# Mutating a nanobody against FliK

The target was the flagellar hook-length control protein FliK, from Pseudomonadota.

Target sequence: GNESADPATRAWRARFTLNVEPAGPVHALITLSGDKTFVRMWAERPATAQQLRDGVAELSQALARAELKPGDILVREGTPPQPAPPR

Starting nanobody, numbered sequentially rather than by an antibody scheme: QVQLQESGGGSVQAGGSLRLSCVASGSLAVVLFFDWYRQAPGKQRELVAGIFVVGITHYGDFVKGRFTISRDNAKNTVYLQMDSLKPEDTAVYYCAALALSKESGLGDYWGHGTQVTVSS

The two are predicted to dock like this:
């Protein structure tokens, strides 16, 4: 589910989990603060984490095309401390 | 607001191919995940395929390699290439998206569907 958001400050936080084969669980936390967008992703399977890392440039370009400034985009193996329920 | 519009549906003989497209537009920042679902008469809606913004894909078990999902992030468009079609694939196919809207953050969006009919 989504985290709380404050439209007046253009601050948004969203979490989601995708758990589909063959990727396995992928968790994401997306924070929009002002015009910057920060993305953290976790993949429980190493091959999936590598696919996410390989895709970071494409995600950064997608954000830039939408006139958002990409902040850090980080990919880790494992799970986040408090994963969101699957969507 | 974000809108999804499907196209490419139609009628085809068994063994044939179709390519569906779905374009996301509106106050859209990025589509994180596109899905295709289908619903045949008298059946529940079922997931056909999904694709994450970085290209990771998933397919329903019934697809068995016959369909290929892909996306063009520059055009905010998802495709479903459907090969070796069977009469059992006859259904309305729906595009769905998990997307960041510039106005409202993360949301779920659905298209209106496109009919696919496969004749034996």
């Amino acid at each position: 589910g989504n985290e709380s958001a404050d439209p007046a400050t253009r601050a948004w936080r969203a979490r989601f989990t995708l758990n589909v084969e063959p990727a396995g669980p992928v968790h994401a936390l997306i924070t929009l603060s002002g015009d910057k967008t920060f993305v953290r992703m976790w993949a429980e399977r190493p091959a999936t984490a590598q696919q996410l890392r390989d895709g970071v440039a494409e995600l950064s370009q997608a954000l830039a095309r939408a006139e958002l400034k990409p902040g850090d985009i980080l990919v880790r193996e494992g799970t986040p401390p408090q994963p969101a329920p699957p969507r | 607001q974000v809108q999804l519009q499907e196209s490419g549906g139609g009628s085809v003989q068994a063994g044939g191919s179709l390519r569906l497209s779905c374009v996301a537009s509106g106050s859209l920042a990025v589509v994180l995940f596109f899905d295709w679902y289908r619903q045949a008469p008298g059946k529940q809606r079922e997931l056909v395929a999904g694709i994450f913004v970085v290209g990771i894909t998933h397919y329903g078990d019934f697809v068995k390699g016959r369909f290929t999902i892909s996306r063009d992030n520059a055009k905010n468009t998802v495709y479903l290439q459907m090969d070796s079609l069977k009469p059992e694939d006859t259904a309305v196919y729906y595009c769905a998206a998990l997307a960041l809207s510039k106005e409202s953050g993360l949301g779920d969006y659905w298209g209106h569907g496109t009919q696919v009919t496969v004749s034996s």

None of these binders was made or assayed; all structures and binding outcomes were computed.

## Trial 1: F34M

F34M improved the predicted affinity. Neither side chain at this CDR1 position touched the target steadily, but contacts shifted elsewhere. Binder L28 gained target A66 and E67, and binder V30 gained target A62, while binder L32 and K102 lost target I30 and A66, respectively. Methionine may have acted indirectly, by changing how the loops sat. This variant became the parent.

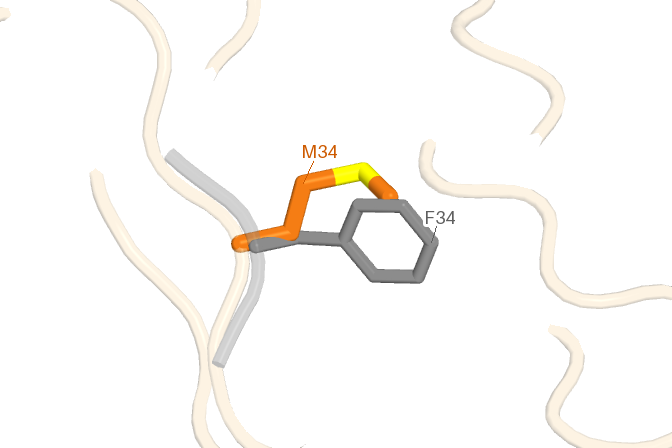
F34M, with the old side chain gray and the new one orange; target residues, blue in close-ups, are too distant to appear here. In every panel, a dashed line is a polar contact in that particular model; some don't hold up in repeat predictions, and the text doesn't count them.

## Trial 2: I56V

The thing to know about I56V is that it greatly weakened the modelled interaction. In CDR2, isoleucine lay against Q51 and L52 on a target helix, whereas valine reached only Q51. Valine is one carbon smaller, and that reach probably mattered. The parent was kept.

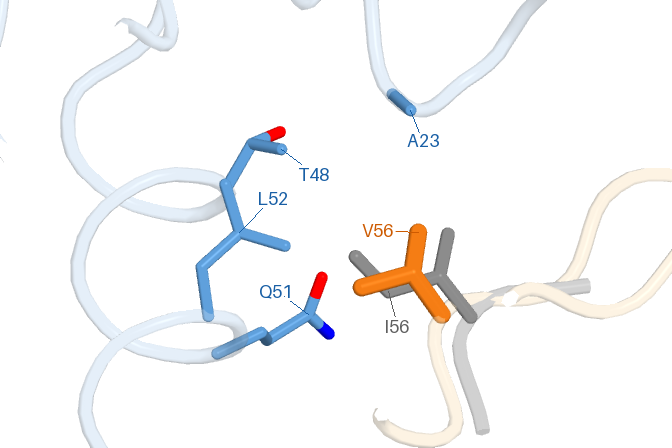
I56V beside target A23, T48, Q51 and L52.

## Trial 3: F33I

When introduced into the parent, F33I improved predicted binding. The CDR1 phenylalanine had touched target L18, and isoleucine touched F16 as well, suggesting that a branched aliphatic group fitted this hydrophobic strand better. Elsewhere, binder R71 gained a salt bridge to target E58, and binder L106 lost target F16. F33I was carried forward.

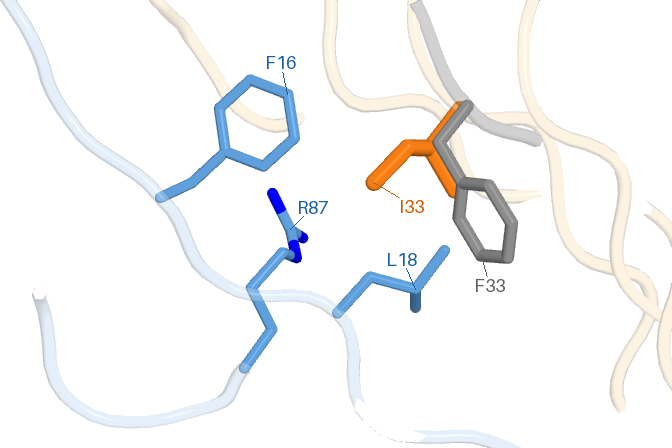
F33I with target F16, L18 and R87.

## Trial 4: L32Y and L100F

Following L32Y and L100F, the nanobody was expected to bind far less tightly. Binder L32 in CDR1 had rested on target F16, and L100 in CDR3 on target W12, I30 and L68. The variant could not be placed reliably. The bulkier rings may have crowded these surfaces, though neither could be blamed individually. Both were dropped.

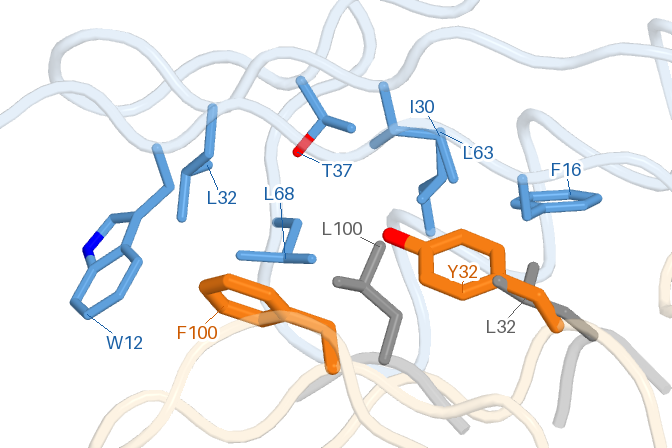
L32Y and L100F among target W12, F16, I30, L32, T37, L63 and L68.

## Trial 5: F52L and D108T

The predicted effect of F52L with D108T was much weaker binding. In CDR2, F52 had spanned target F16, M41 and L52, while leucine met only L18. In CDR3, threonine gave up the salt bridge from D108 to target R87. Binder V53 also lost target L59. Reduced packing, lost charge or both could have been responsible, and the pair was discarded.

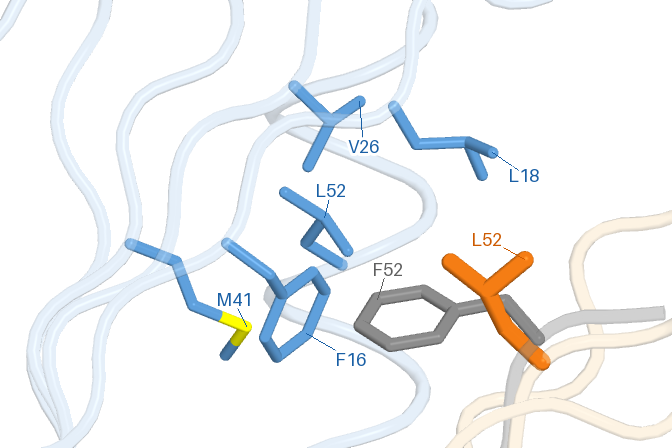
F52L with target F16, L18, V26, M41 and L52.

## Trial 6: L28K

The takeaway for L28K was that computed binding held about steady. Lysine preserved this CDR1 position's packing against target A66 and E67 and added a salt bridge to E67. Surface salt bridges often gain little because both charges already interact well with water, which may have applied here. The parent kept leucine.

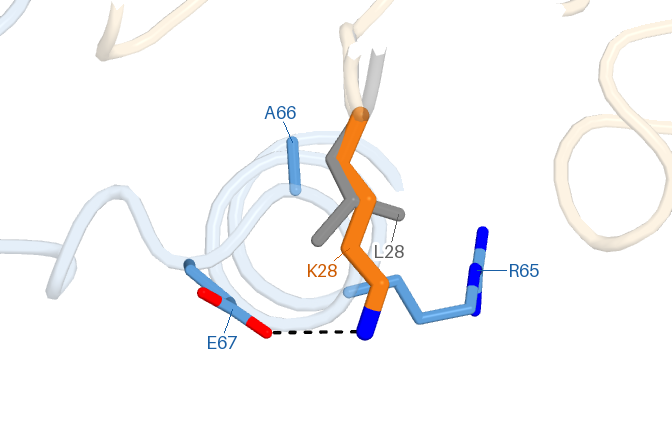
L28K near target R65, A66 and E67.

## Trial 7: L100E

Predicted affinity with L100E was severely compromised. The CDR3 leucine had nestled against target W12, I30 and L68, and glutamate left no dependable bound arrangement. Burying a charge among nonpolar groups is costly, a plausible reason for the loss. The mutation was rejected.

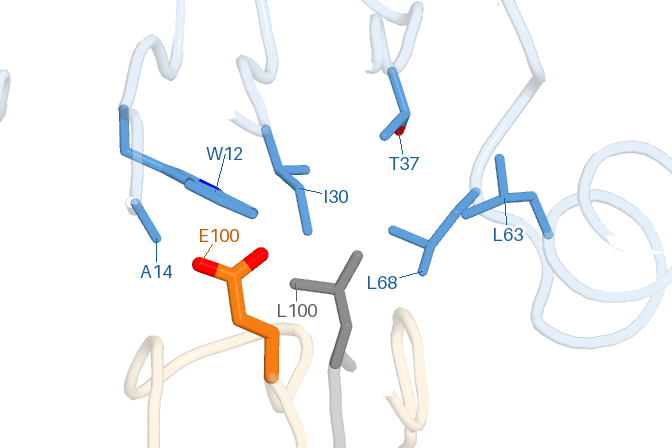
L100E overlaid on the parent's pose, with target W12, A14, I30, T37, L63 and L68.

## Trial 8: H58I

H58I turned out to weaken the modelled interaction sharply. Both side chains at this CDR2 position touched target V20, but binder L32 lost target F16 and binder V53 lost target L59. Exchanging a flat ring for a branched group may have shifted the wider interface. The parent stayed.

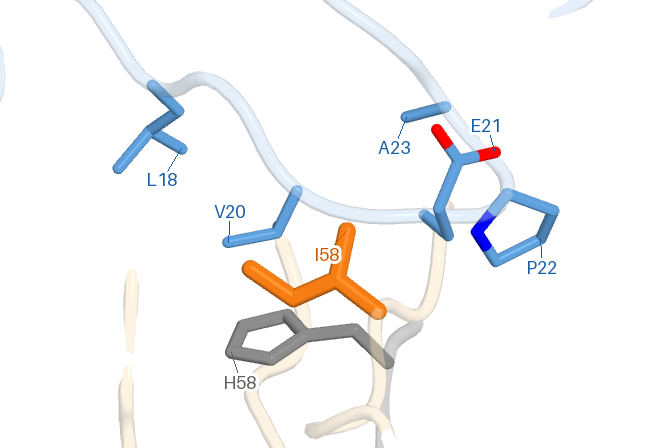
H58I beside target L18, V20, E21, P22 and A23.

## Trial 9: V30Y

Placed in the parent, V30Y badly impaired predicted binding. The CDR1 valine had sat against A62 on a target helix, and with tyrosine the complex became uncertain. Alanine allows a close approach, so there was perhaps no room for a large ring. Valine was retained.

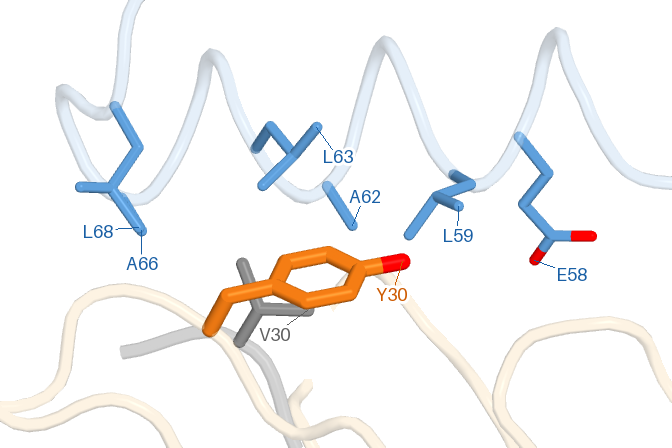
V30Y overlaid on the parent's pose, with target E58, L59, A62, L63, A66 and L68.

## Trial 10: D108P

After D108P, the nanobody was predicted to bind much less tightly. Proline could not replace the CDR3 aspartate's salt bridge to target R87, and no convincing pose emerged. Together with trial 5, this suggested that the charge mattered, although proline might also have distorted the backbone. It was not adopted.

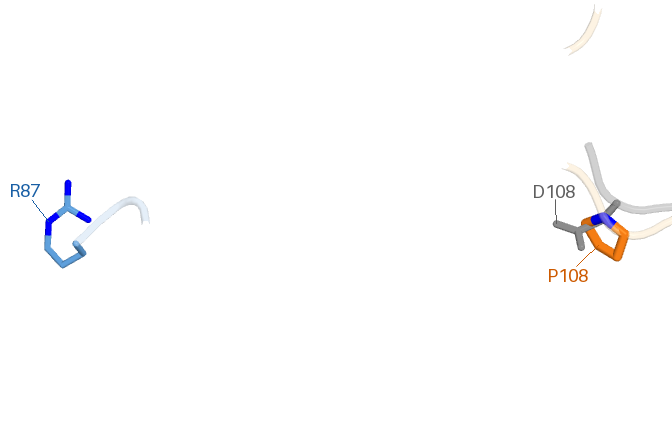
D108P with target R87.

## Trial 11: L100I and L106D

The computed effect of L100I with L106D was far weaker binding. In CDR3, L100 had contacted target W12, I30 and L68, and L106 had contacted target A14. The variant's position on FliK was unresolved. Altered branching at 100 or a charge at the nonpolar contact of 106 could each have hurt. Both leucines stayed.

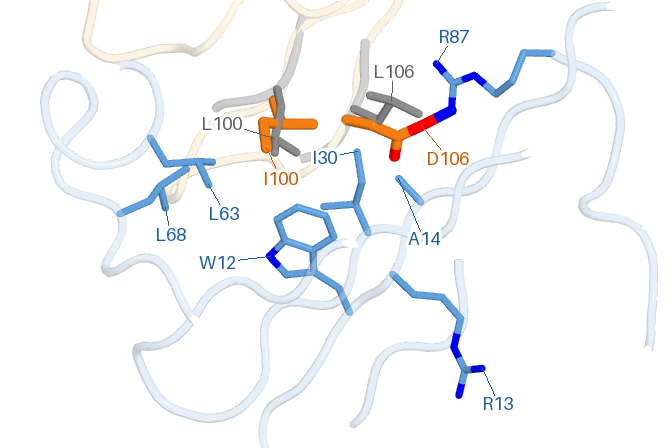
L100I and L106D among target W12, R13, A14, I30, L63, L68 and R87.

## Trial 12: V53I and H58Y

For V53I with H58Y, the upshot was improved predicted binding. In CDR2, I53 kept valine's contact with target L59, while Y58 kept target V20 and added L18. Binder S104 and L106 gained backbone hydrogen bonds to target N2, though binder I56 lost target L52. The larger side chains may have covered the hydrophobic surface more fully, but neither was tested alone. Both entered the parent.

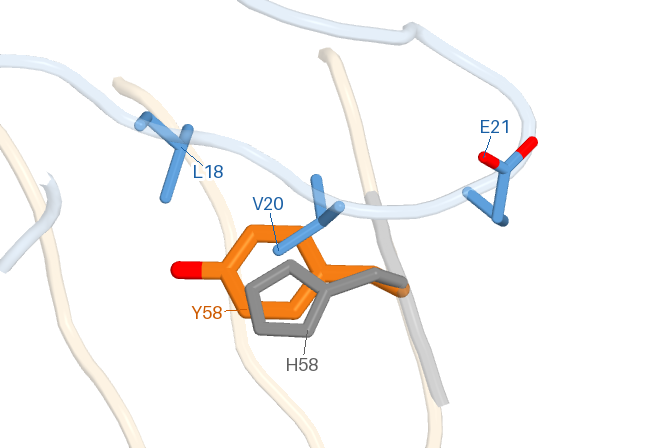
H58Y with target L18, V20 and E21.

## Trial 13: I56V

In the new parent, I56V heavily compromised predicted affinity. Isoleucine now touched target A23 and Q51, and valine kept only Q51. Binder L32, I33 and S104 lost their contacts with target F16, L18 and N2, respectively, while binder Y59 gained a backbone hydrogen bond to target E21. As in trial 2, valine seemed too short, and it was set aside.

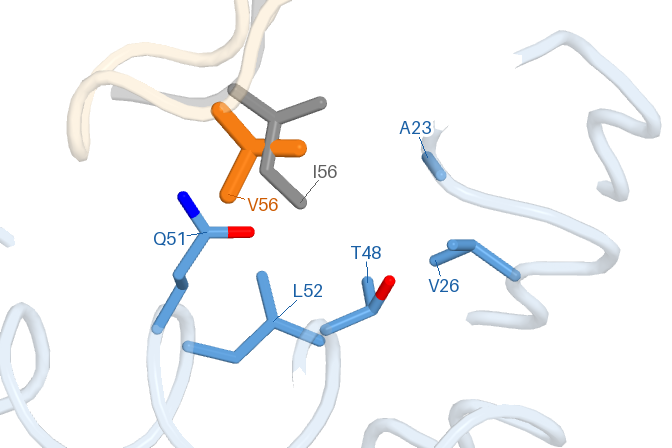
I56V beside target A23, V26, T48, Q51 and L52.

## Trial 14: L28Q and L32R

The main point about L28Q with L32R is that the pair greatly weakened the modelled interaction. In CDR1, L28 had touched target A66 and E67, and L32 target F16. The variant had no trustworthy pose. Since position 28 had tolerated lysine, arginine against the hydrophobic strand was the likelier cause, though it was not isolated. Neither was kept.

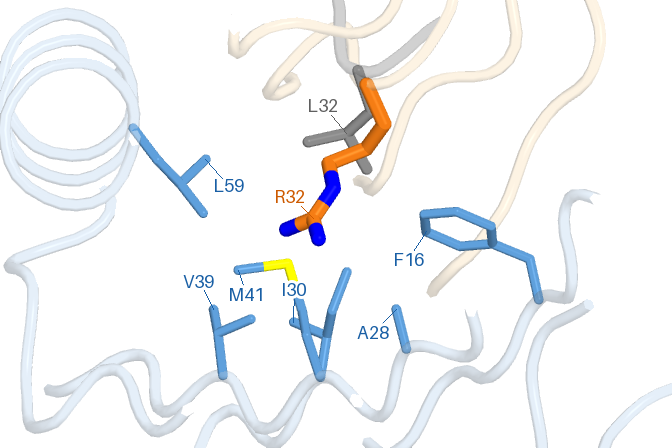
L32R overlaid on the parent's pose, with target F16, A28, I30, V39, M41 and L59.

## Trial 15: K102L

When introduced into CDR3, K102L had essentially no effect on predicted binding. Leucine maintained lysine's contact with target L68 and also reached the target's L32. The contacts did not explain why this extra packing brought no benefit. The parent kept lysine.

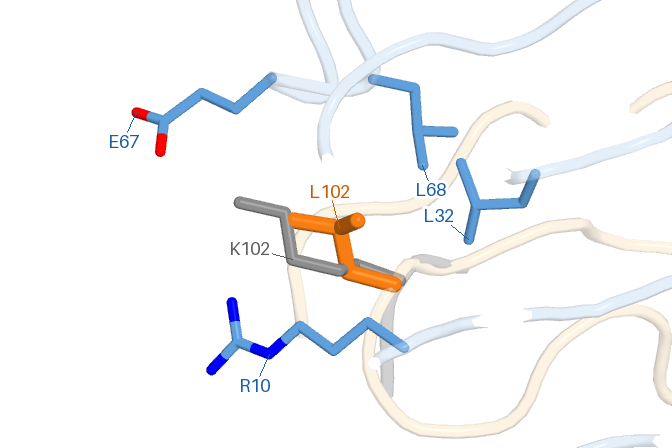
K102L near target R10, L32, E67 and L68.

## Trial 16: V54S

Following V54S, much looser binding was expected. The CDR2 valine had fitted against target L52 and G55, whereas the serine variant could not be positioned with confidence. Glycine leaves a hollow on a helix, which valine probably filled better than small, polar serine could. Valine stayed.

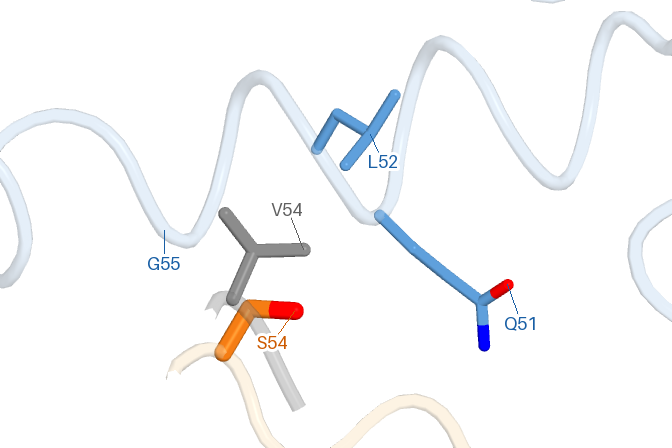
V54S with target Q51, L52 and G55.

## Trial 17: L28A

With L28A, predicted binding became neither appreciably stronger nor weaker. Alanine still touched target A66 but no longer reached E67. Like the lysine result, this implied that the side chain at this CDR1 position contributed little. The parent was unchanged.

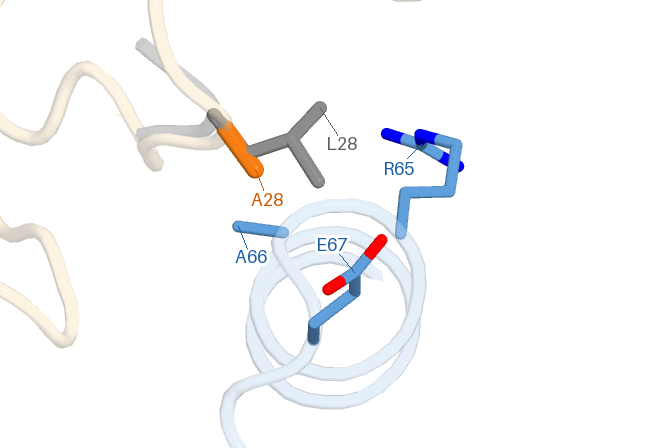
L28A near target R65, A66 and E67.

## Trial 18: Y58N and S104V

The takeaway for Y58N with S104V was that computed binding deteriorated steeply. In CDR2, asparagine kept target V20 but lost L18. In CDR3, V104 only grazed target E3, and the backbone hydrogen bonds from positions 104 and 106 to target N2 disappeared. Binder I56 regained target L52. Losing the ring at 58 echoed trial 8, but either mutation could have done the damage. Both were discarded.

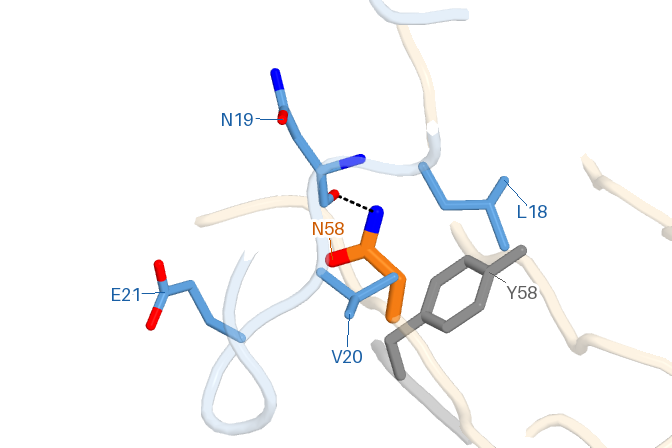
Y58N beside target L18, N19, V20 and E21.

## Trial 19: L100Y

Predicted affinity with L100Y was greatly reduced. Tyrosine still contacted target I30 and L68, and binder I56 and K102 gained target L52 and L32, respectively. However, binder S104 and L106 lost their backbone hydrogen bonds to target N2, suggesting that the larger ring displaced the rest of CDR3. Leucine was retained.

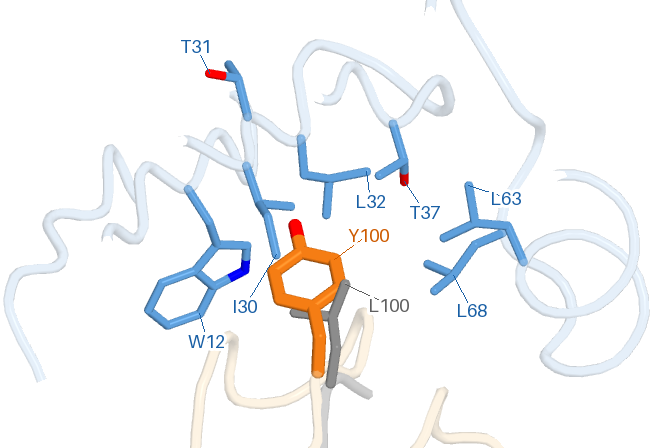
L100Y among target W12, I30, T31, L32, T37, L63 and L68.

## The final design and what FliK favored

The best design came from trial 12. It carried F33I, F34M, V53I and H58Y, and was predicted to bind far better than the starting nanobody, through a confidently modelled interface.

Final sequence: QVQLQESGGGSVQAGGSLRLSCVASGSLAVVLIMDWYRQAPGKQRELVAGIFIVGITYYGDFVKGRFTISRDNAKNTVYLQMDSLKPEDTAVYYCAALALSKESGLGDYWGHGTQVTVSS

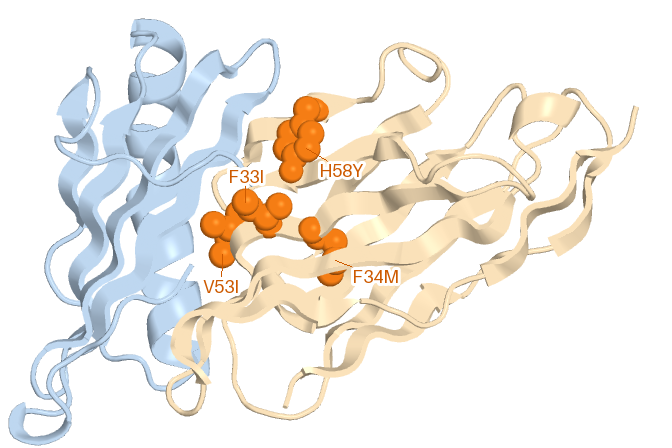
The final complex, with the target pale blue, the binder pale orange and the side chains that differ from the start as orange spheres.

The predictions favored closely fitted hydrophobic side chains. Around target F16, L18 and V20, that meant aliphatic binder residues at 32 and 33 and aromatic rings at 52 and 58, apparently helped indirectly by binder M34. Along the target helices, it meant branched nonpolar residues: binder V30, I53, V54 and I56. In CDR3, the models favored leucine at 100 against target I30 and L68, aspartate at 108 opposite target R87, and probably a backbone able to reach target N2. Binder positions 28 and 102 tolerated the single mutations tried, without gain.

The predictions argued against shortening binder I56, making 54 polar, putting large rings at 30 or 100, removing the ring at 58, replacing D108, or adding charge at the hydrophobic contacts of 32, 100 and 106. The advice on 32, 52 and 106 was less certain, because those positions changed only in paired mutations.